# Editing a minibinder against a protein adenylyltransferase

The binder covers a mostly helical surface of a protein adenylyltransferase, where aromatic and aliphatic side chains lie among charged residues and adjoining loops. The starting design has 68 residues and three helices. All structures and binding effects here are model predictions, and experiments might show something different.

Target: MRDPYLYDDIPILRNKLGIRNQVLLDNAEADYVVYRLKDLALNPLSGDYHTGHLLGMHEYIFGDLYEWAGIPRTISIYKEEDVLGGQSVEYSDPFDIVNDVHHTLSDMRAKKWIDMTRQQQALEFCDSLACLWKIHPFREGNTRTTITFCCQFADEMGFPLDRKLFEENSMYVRTALVAYNAFFADGTDFSKKEYLRKIVYDALG

Starting binder: DPDEAGLPPEELARRKRRREYKRDMMAMFRRYYQAGAEFDDAAYEKMLSRHRRFLEEDGDERAAYEFW

This is the structural model for those sequences.
């Protein structure tokens, strides 16, 4: 089945700039995204941190590049991960994305974060972040959007994290999210949670 | 290394440091997946310290989001 996000004749994402070369697209994306992420750090989006807020954040970050910015993906995704021996994390079925996001954000918002110790906040934040990230709602930009969203949520709830620690260790954080989510529908569970928990705990402090 | 032909020495050295960092990061995680393995605090601290130093020396703001 054809991937509707790619140009018909080359394996490059359709984009608003008309770029048909992967190196040029990567460079343009990097420049646009860095600008938008820095702006969000200074000017967080107003909202209630429900599904529309997450989608709106993705649209803000990627809206100049992609027509599908802010719109949940319509296809399954598979991303081979070295740390999992080439296996992918099991991301949400496209049909379930909106319900999965709603459920995850409802649970995250219902927690009494202000009443938690730093240790409890680290454990619950890891679970919330990892759960939302595992959904992978968009064709691309899931890690940047999810981490930004969850860190701004933490600010709003009164338990801010040191985002610079995450940004400076972006490969570590992404790999730790993969390891955190290494459990599968067949009952296999290779999840390892400690690397994400450690850096989140350090970021709280 | 055809992609690297003609690059300045500083850029070649920077790319080498990033490849070594990636390799060592993956090795740290793979060891953790071995049976009986436990979380390695020293490896964690070394990786965070090494990457922070790399970012400070190179001054590239885009590198902060490179893997996201």
């Amino acid at each position: 089945m054809r991937d509707p996000y790619l140009y018909d004749d080359i394996p490059i994402l359709r984009n608003k700039l008309g770029i048909r070369n992967q190196v040029l697209l990567d460079n343009a994306e990097a420049d646009y995204v860095v600008y938008r992420l820095k702006d969000l750090a200074l000017n967080p989006l107003s909202g209630d941190y429900h599904t529309g807020h997450l989608l709106g954040m993705h649209e803000y970050i990627f809206g100049d590049l992609y027509e599908w910015a802010g719109i949940p993906r319509t296809i399954s995704i598979y991303k081979e991960e070295d740390v999992l021996g080439g296996q992918s994390v099991e991301y949400s079925d496209p049909f379930d994305i909106v319900n999965d996001v709603h459920h995850t954000l409802s649970d995250m918002r219902a927690k009494k974060w202000i009443d938690m110790t730093r240790q409890q906040q680290a454990l619950e934040f890891c679970d919330s972040l990892a759960c939302l990230w595992k959904i992978h709602p968009f064709r691309e930009g899931n890690t940047r959007t999810t981490i930004t969203f969850c860190c701004q949520f933490a600010d709003e709830m009164g338990f801010p994290l040191d985002r610079k620690l995450f940004e400076e260790n972006s490969m570590y954080v992404r790999t730790a999210l993969v390891a955190y989510n290494a459990f599968f529908a067949d009952g296999t569970d290779f999840s390892k949670k400690e690397y994400l928990r450690k850096i989140v705990y350090d970021a709280l402090g | 290394d055809p992609d690297e032909a003609g690059l300045p020495p500083e850029e070649l050295a920077r790319r080498k440091r990033r490849r070594e960092y990636k390799r060592d990061m993956m090795a740290m995680f793979r060891r953790y997946y071995q049976a009986g393995a436990e979380f390695d605090d020293a490896a964690y601290e070394k990786m965070l310290s090494r990457h922070r130093r790399f970012l400070e020396e190179d001054g590239d703001e885009r590198a902060a989001y490179e893997f996201w």

Edited residues are always the binder's, and the partners they touch are the target's.

## S49R and H51S

In helix 2, S49 has no lasting target contact, while H51 rests on E168 and N169 and hydrogen-bonds to the E168 backbone. In a word, the prediction is better, and this variant becomes the current lead. S51 hydrogen-bonds to N169 and R49 finds no steady partner. A small polar residue may suit N169, but neither edit is tested alone.

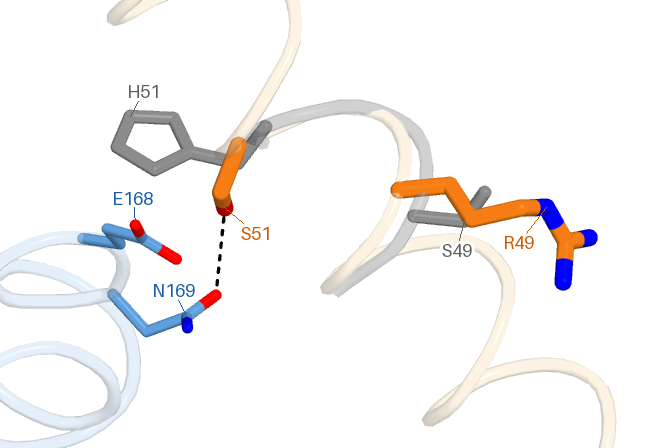
H51S and S49R with target E168 and N169, old side chains in gray, new in orange and target residues in blue. Here and below, any dashes link polar atoms that lie close in one sampled model; only those that persist from model to model count as bonds in the text.

## Y32L and F39L

Y32 in helix 1 lies against K192, E194 and Y195, and loop residue F39 against E194, Y195 and K198. This variant is predicted to bind far more weakly than the current lead and is dropped. The pose shifts, with L32 meeting V83 and L39 disengaged. Leucines may be too small to replace the rings around target Y195.

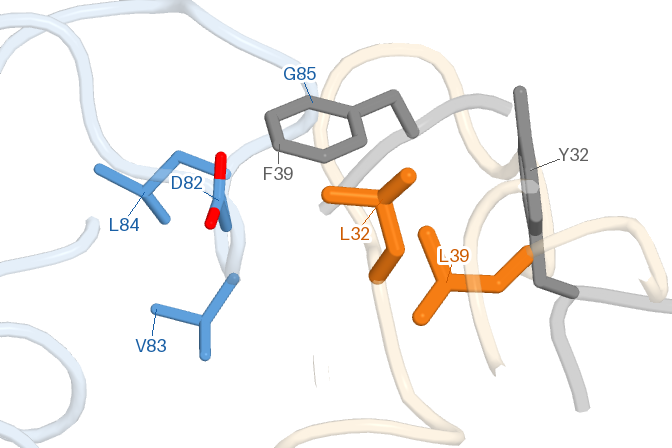
Y32L and F39L with target D82, V83, L84 and G85, the old binder overlaid on the variant's pose.

## Y33L and Y44I

Y33 in helix 1 touches V83, A179, F190 and K192, hydrogen-bonding to the F190 backbone. Y44 in helix 2 touches Y172, Y195, K198 and I199 and hydrogen-bonds to D202. The computed effect on binding is roughly null, so the current lead stays. Both replacements lose the hydrogen bonds but retain much of the packing, which may suffice.

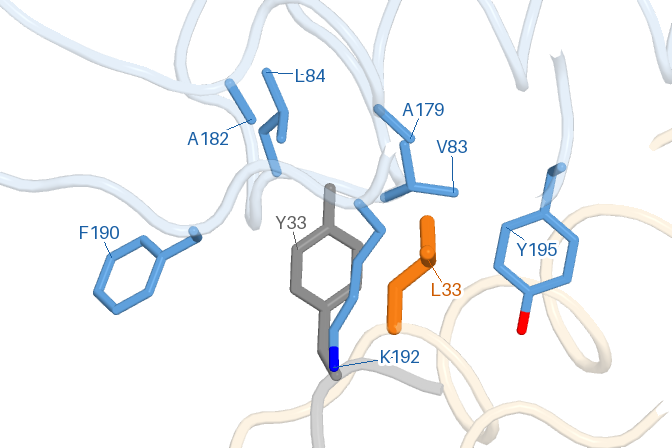
Y33L with target V83, L84, A179, A182, F190, K192 and Y195.

## D41M and E61K

D41 in helix 2 grazes K198, and E61 in helix 3 forms a salt bridge with K38. Predicted affinity stays about where it was, and neither edit is kept. M41 rests on K198, while K61 still touches K38 but nears the like-charged K164. Added packing may offset the poorer charge pairing.

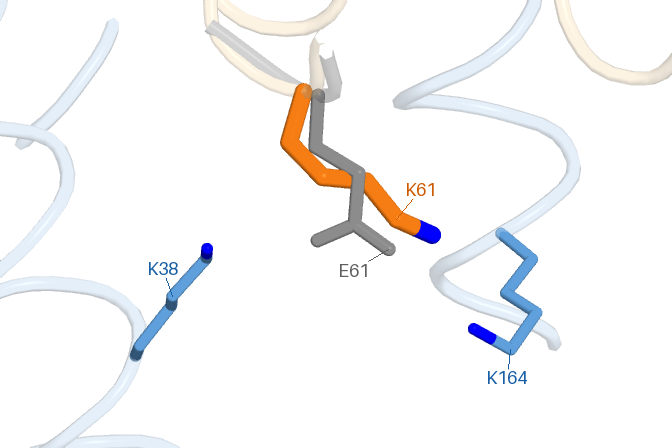
E61K with target K38 and K164.

## R30T and W68T

R30 in helix 1 pairs with D82. The terminal W68 nestles among T143, R144, I147, F166, E167 and S170, hydrogen-bonding to the S170 backbone. With these edits, modelled binding weakens, and both are discarded. T30 loses the salt bridge and T68 only brushes R174, so either loss could be responsible.

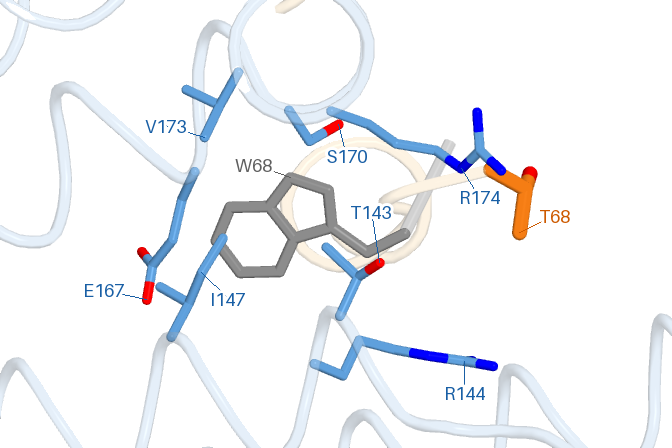
W68T with target T143, R144, I147, E167, S170, V173 and R174.

## L48M and W68F

L48 in helix 2 touches N169, and W68 occupies its pocket beside S170. With both edits applied, binding is expected to be reduced, and the current lead stands. M48 adds Y172, but F68 loses F166, E167 and the hydrogen bond. Phenylalanine lacks tryptophan's bulk and ring NH, a plausible but unisolated cause.

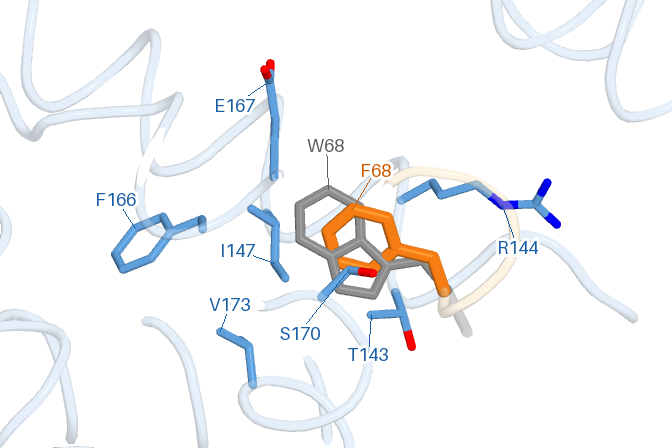
W68F with target T143, R144, I147, F166, E167, S170 and V173.

## Y33F

This edit removes the hydroxyl from Y33, which hydrogen-bonds to the F190 backbone. The prediction, in a word, is neutral, and the edit is not kept. F33 retains the packing partners and adds L84 and A182, suggesting that nonpolar contact matters more here than the hydrogen bond.

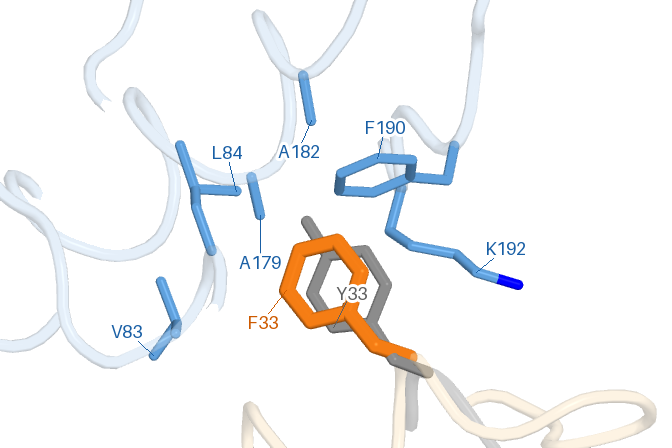
Y33F with target V83, L84, A179, A182, F190 and K192.

## Y44H

Y44 lies across Y172, Y195, K198 and I199, its hydroxyl reaching D202. This variant is computed to bind more weakly than the current lead and is set aside. H44 retains those partners and hydrogen-bonds to both Y172 and D202, so the contacts do not explain the loss.

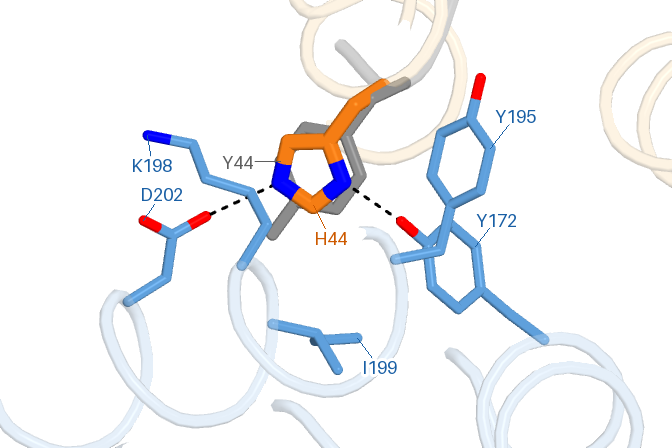
Y44H with target Y172, Y195, K198, I199 and D202.

## Y44W and F67R

Y44 spans the patch between Y172 and D202, while F67 in the tail covers S170 and M171. The predicted effect is strongly unfavorable, and the pair is dropped. No reliable bound arrangement emerges. Crowding by tryptophan or a charge against target M171 could be responsible.

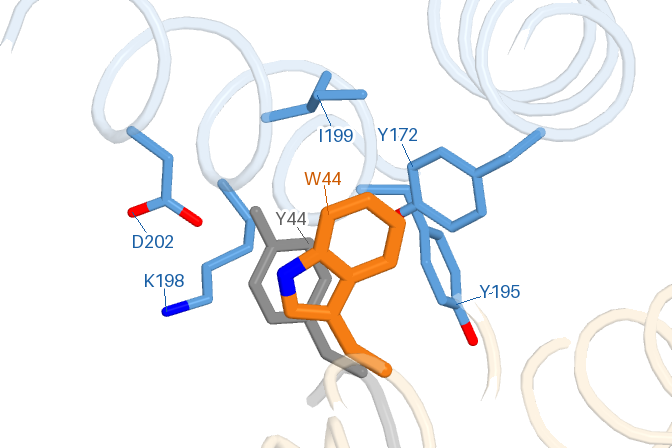
Y44W with target Y172, Y195, K198, I199 and D202.

## F29V and R52N

F29 in helix 1 sits among V83, Y172, T175, A176 and Y195, and R52 in helix 2 pairs with E168. Predicted affinity falls sharply, so neither edit is kept. V29 reaches only V83 and T175, and N52 scarcely meets E168. Lost central packing, the lost salt bridge or both may account for this.

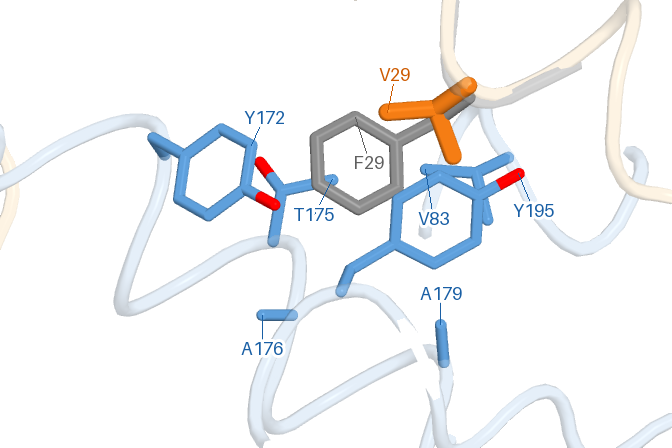
F29V with target V83, Y172, T175, A176, A179 and Y195.

## F54V and W68L

F54 in helix 2 has no regular target partner, whereas W68 fills its pocket. Modelled binding weakens, and the current lead stays. L68 keeps much of the packing and gains a backbone hydrogen bond to R144. Like threonine and phenylalanine, it loses the bond to S170, which may matter, although each came with a second edit.

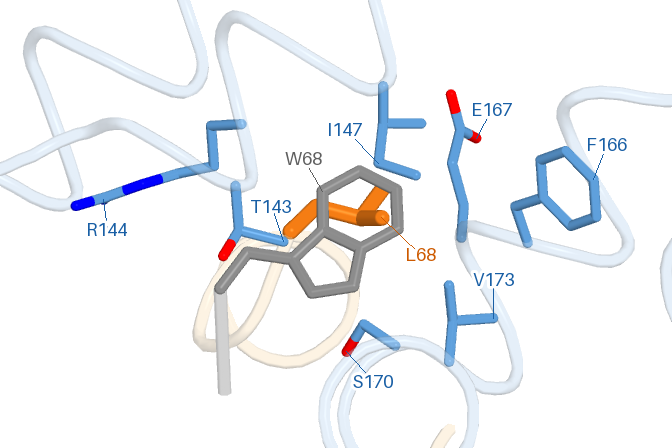
W68L with target T143, R144, I147, F166, E167, S170 and V173.

## A64R

A64 in helix 3 touches E167, and its backbone hydrogen-bonds to S170. With A64R applied, binding is expected to be enhanced, and this variant becomes the current lead. R64 keeps both contacts and adds a salt bridge to E168. A long, positive side chain likely suits this acidic patch.

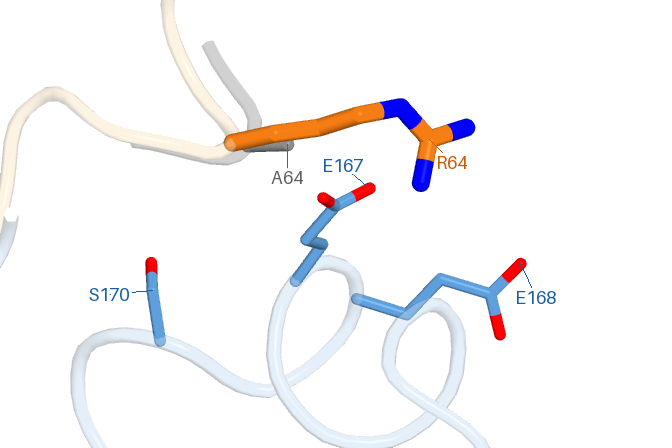
A64R with target E167, E168 and S170.

## Y44I and Y65G

Y44 contacts Y172, K198, I199 and D202. Y65 in helix 3 lies on V33, V34 and L37 and hydrogen-bonds to E167. In short, the prediction is far worse, and both edits are discarded. The binder cannot be placed with confidence. Since Y44I is tolerated alongside Y33L, suspicion falls on glycine, which removes a ring and can loosen a helix, but it is not tested alone.

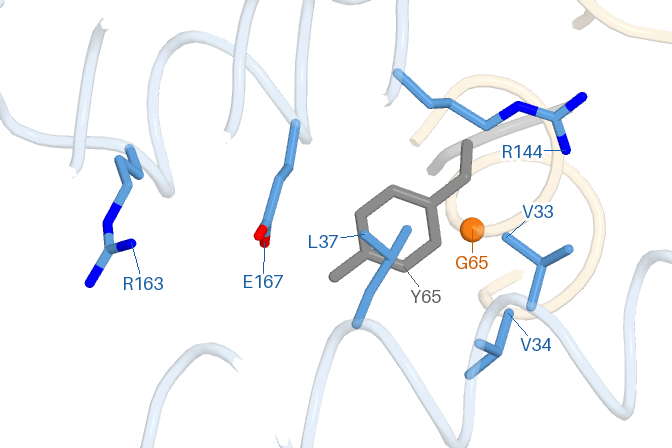
Y65G with target V33, V34, L37, R144, R163 and E167.

## Y44K and E66I

Y44 hydrogen-bonds to D202, while E66 in the tail has no stable contact. This variant is predicted to bind more strongly than the current lead and replaces it. K44 lies along Y172 and K198 and forms a salt bridge with D202, while I66 just grazes A30. Lysine's long stem and charged tip plausibly fit here, though E66I may contribute.

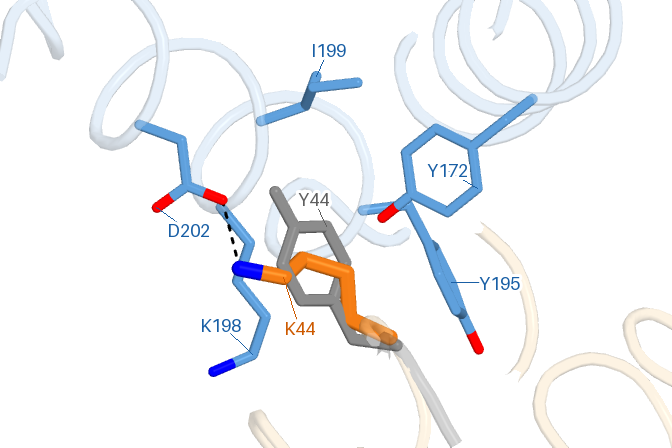
Y44K with target Y172, Y195, K198, I199 and D202.

## K22Y

K22 in helix 1 rests against M171. The computed effect is strongly unfavorable, and the edit is dropped. Y22 instead meets N169, Y172 and I199 and hydrogen-bonds to D202. These partners normally face binder helix 2, suggesting that the ring is poorly accommodated at the original site.

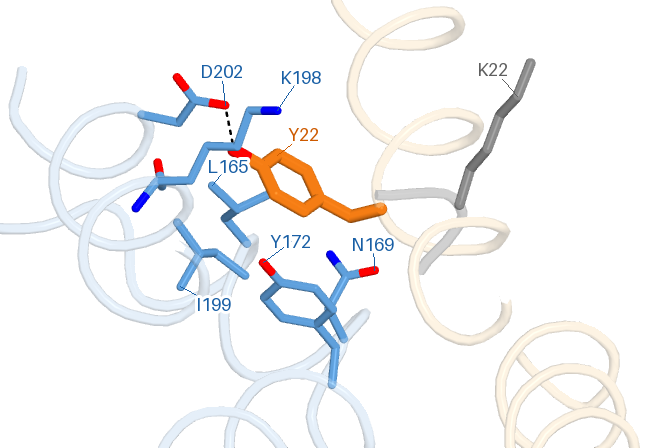
K22Y with target L165, N169, Y172, K198, I199 and D202, the old binder overlaid on the variant's pose.

## F39L

In the current lead, F39 touches Y172, E194, Y195 and K198. With F39L, predicted affinity falls steeply, so phenylalanine stays. L39 makes no lasting contact and the binder adopts a different pose. This single edit echoes the earlier pair with Y32L and suggests that the ring anchors the loop.

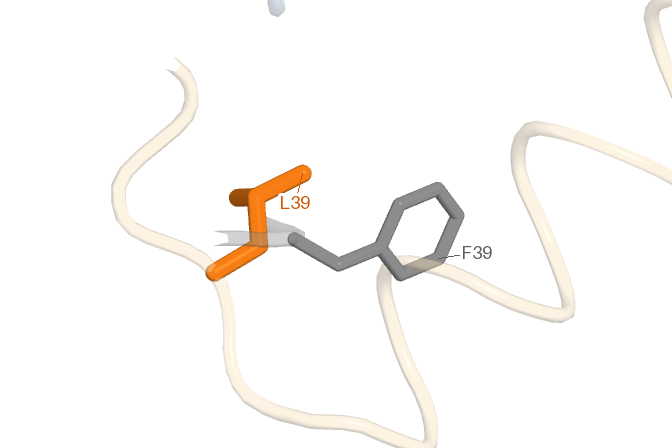
F39L, with the old binder overlaid on the variant's pose and no target residue drawn.

## D41Y

D41 now forms a salt bridge with K198. With D41Y, modelled binding weakens greatly, and the edit is rejected. There is no dependable pose to interpret. Losing the bridge may hurt, but methionine is tolerated in an earlier background with E61K, so the ring's bulk could also matter.

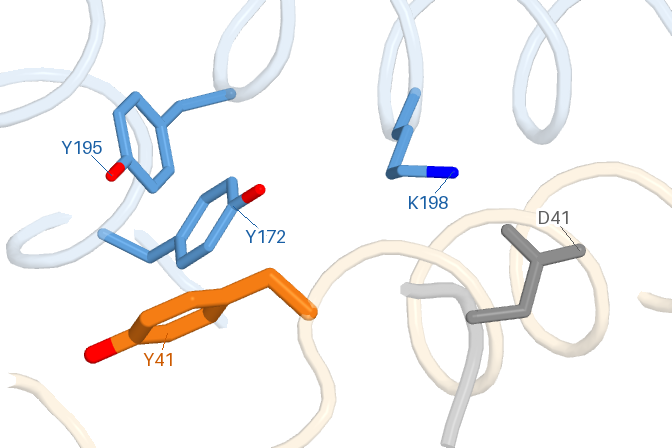
D41Y with target Y172, Y195 and K198, the variant overlaid on the earlier design's pose.

## E11Y and Y21V

In helix 1, E11 brushes N27 and Y21 leans on M171. With both edits applied, binding is expected to be greatly reduced, and neither is kept. Y11 gains contact with V23 and N27, while V21 no longer reaches the target. Packing at the edge may fail to compensate for less cover over target M171.

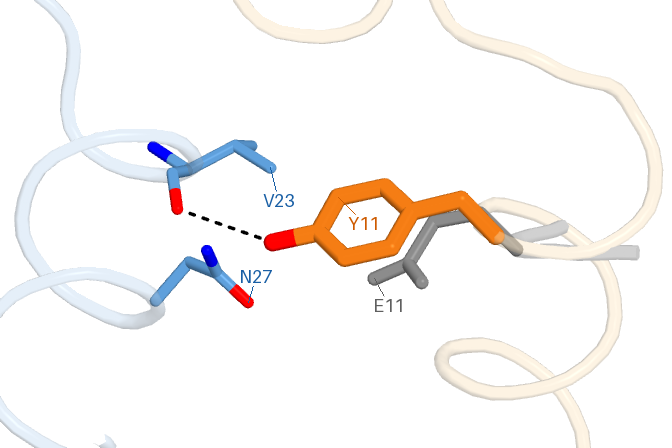
E11Y with target V23 and N27.

## The resulting design

The best design carries S49R, H51S, A64R, Y44K and E66I. It is predicted to bind far better than the start, with a confidently modelled interface.

Final binder: DPDEAGLPPEELARRKRRREYKRDMMAMFRRYYQAGAEFDDAAKEKMLRRSRRFLEEDGDERARYIFW

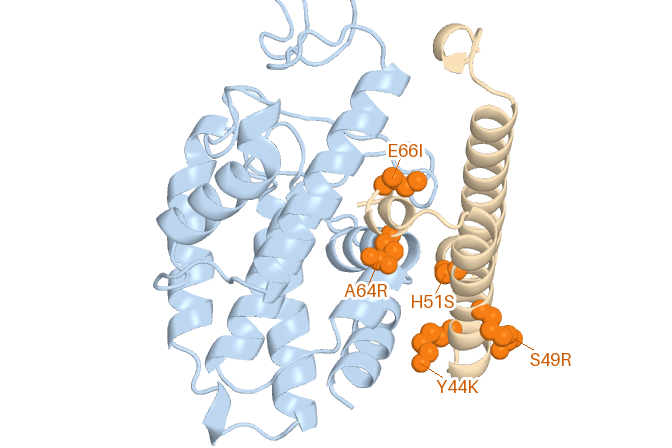
The whole final complex, with the target pale blue, the binder pale orange and side chains that differ from the start as orange spheres.

## What this target wants

The predictions favor aromatic rings at binder F39 and probably F29, against target Y172 and Y195. Paired edits also point to keeping binder W68 in its pocket, Y65 on target V33, V34 and L37, and Y21 and F67 on target M171. Binder position 33 appears to need a hydrophobic side chain but no hydroxyl.

Around this core, the predictions favor complementary charge: binder R64 near target E168, K44 near D202 and D41 near K198. Of the retained edits, only A64R is tested alone, and the small polar S51 beside target N169 shares its credit with R49. The predictions argue against shrinking the aromatic anchors, placing histidine at binder position 44, or introducing tyrosine at 22 or 41.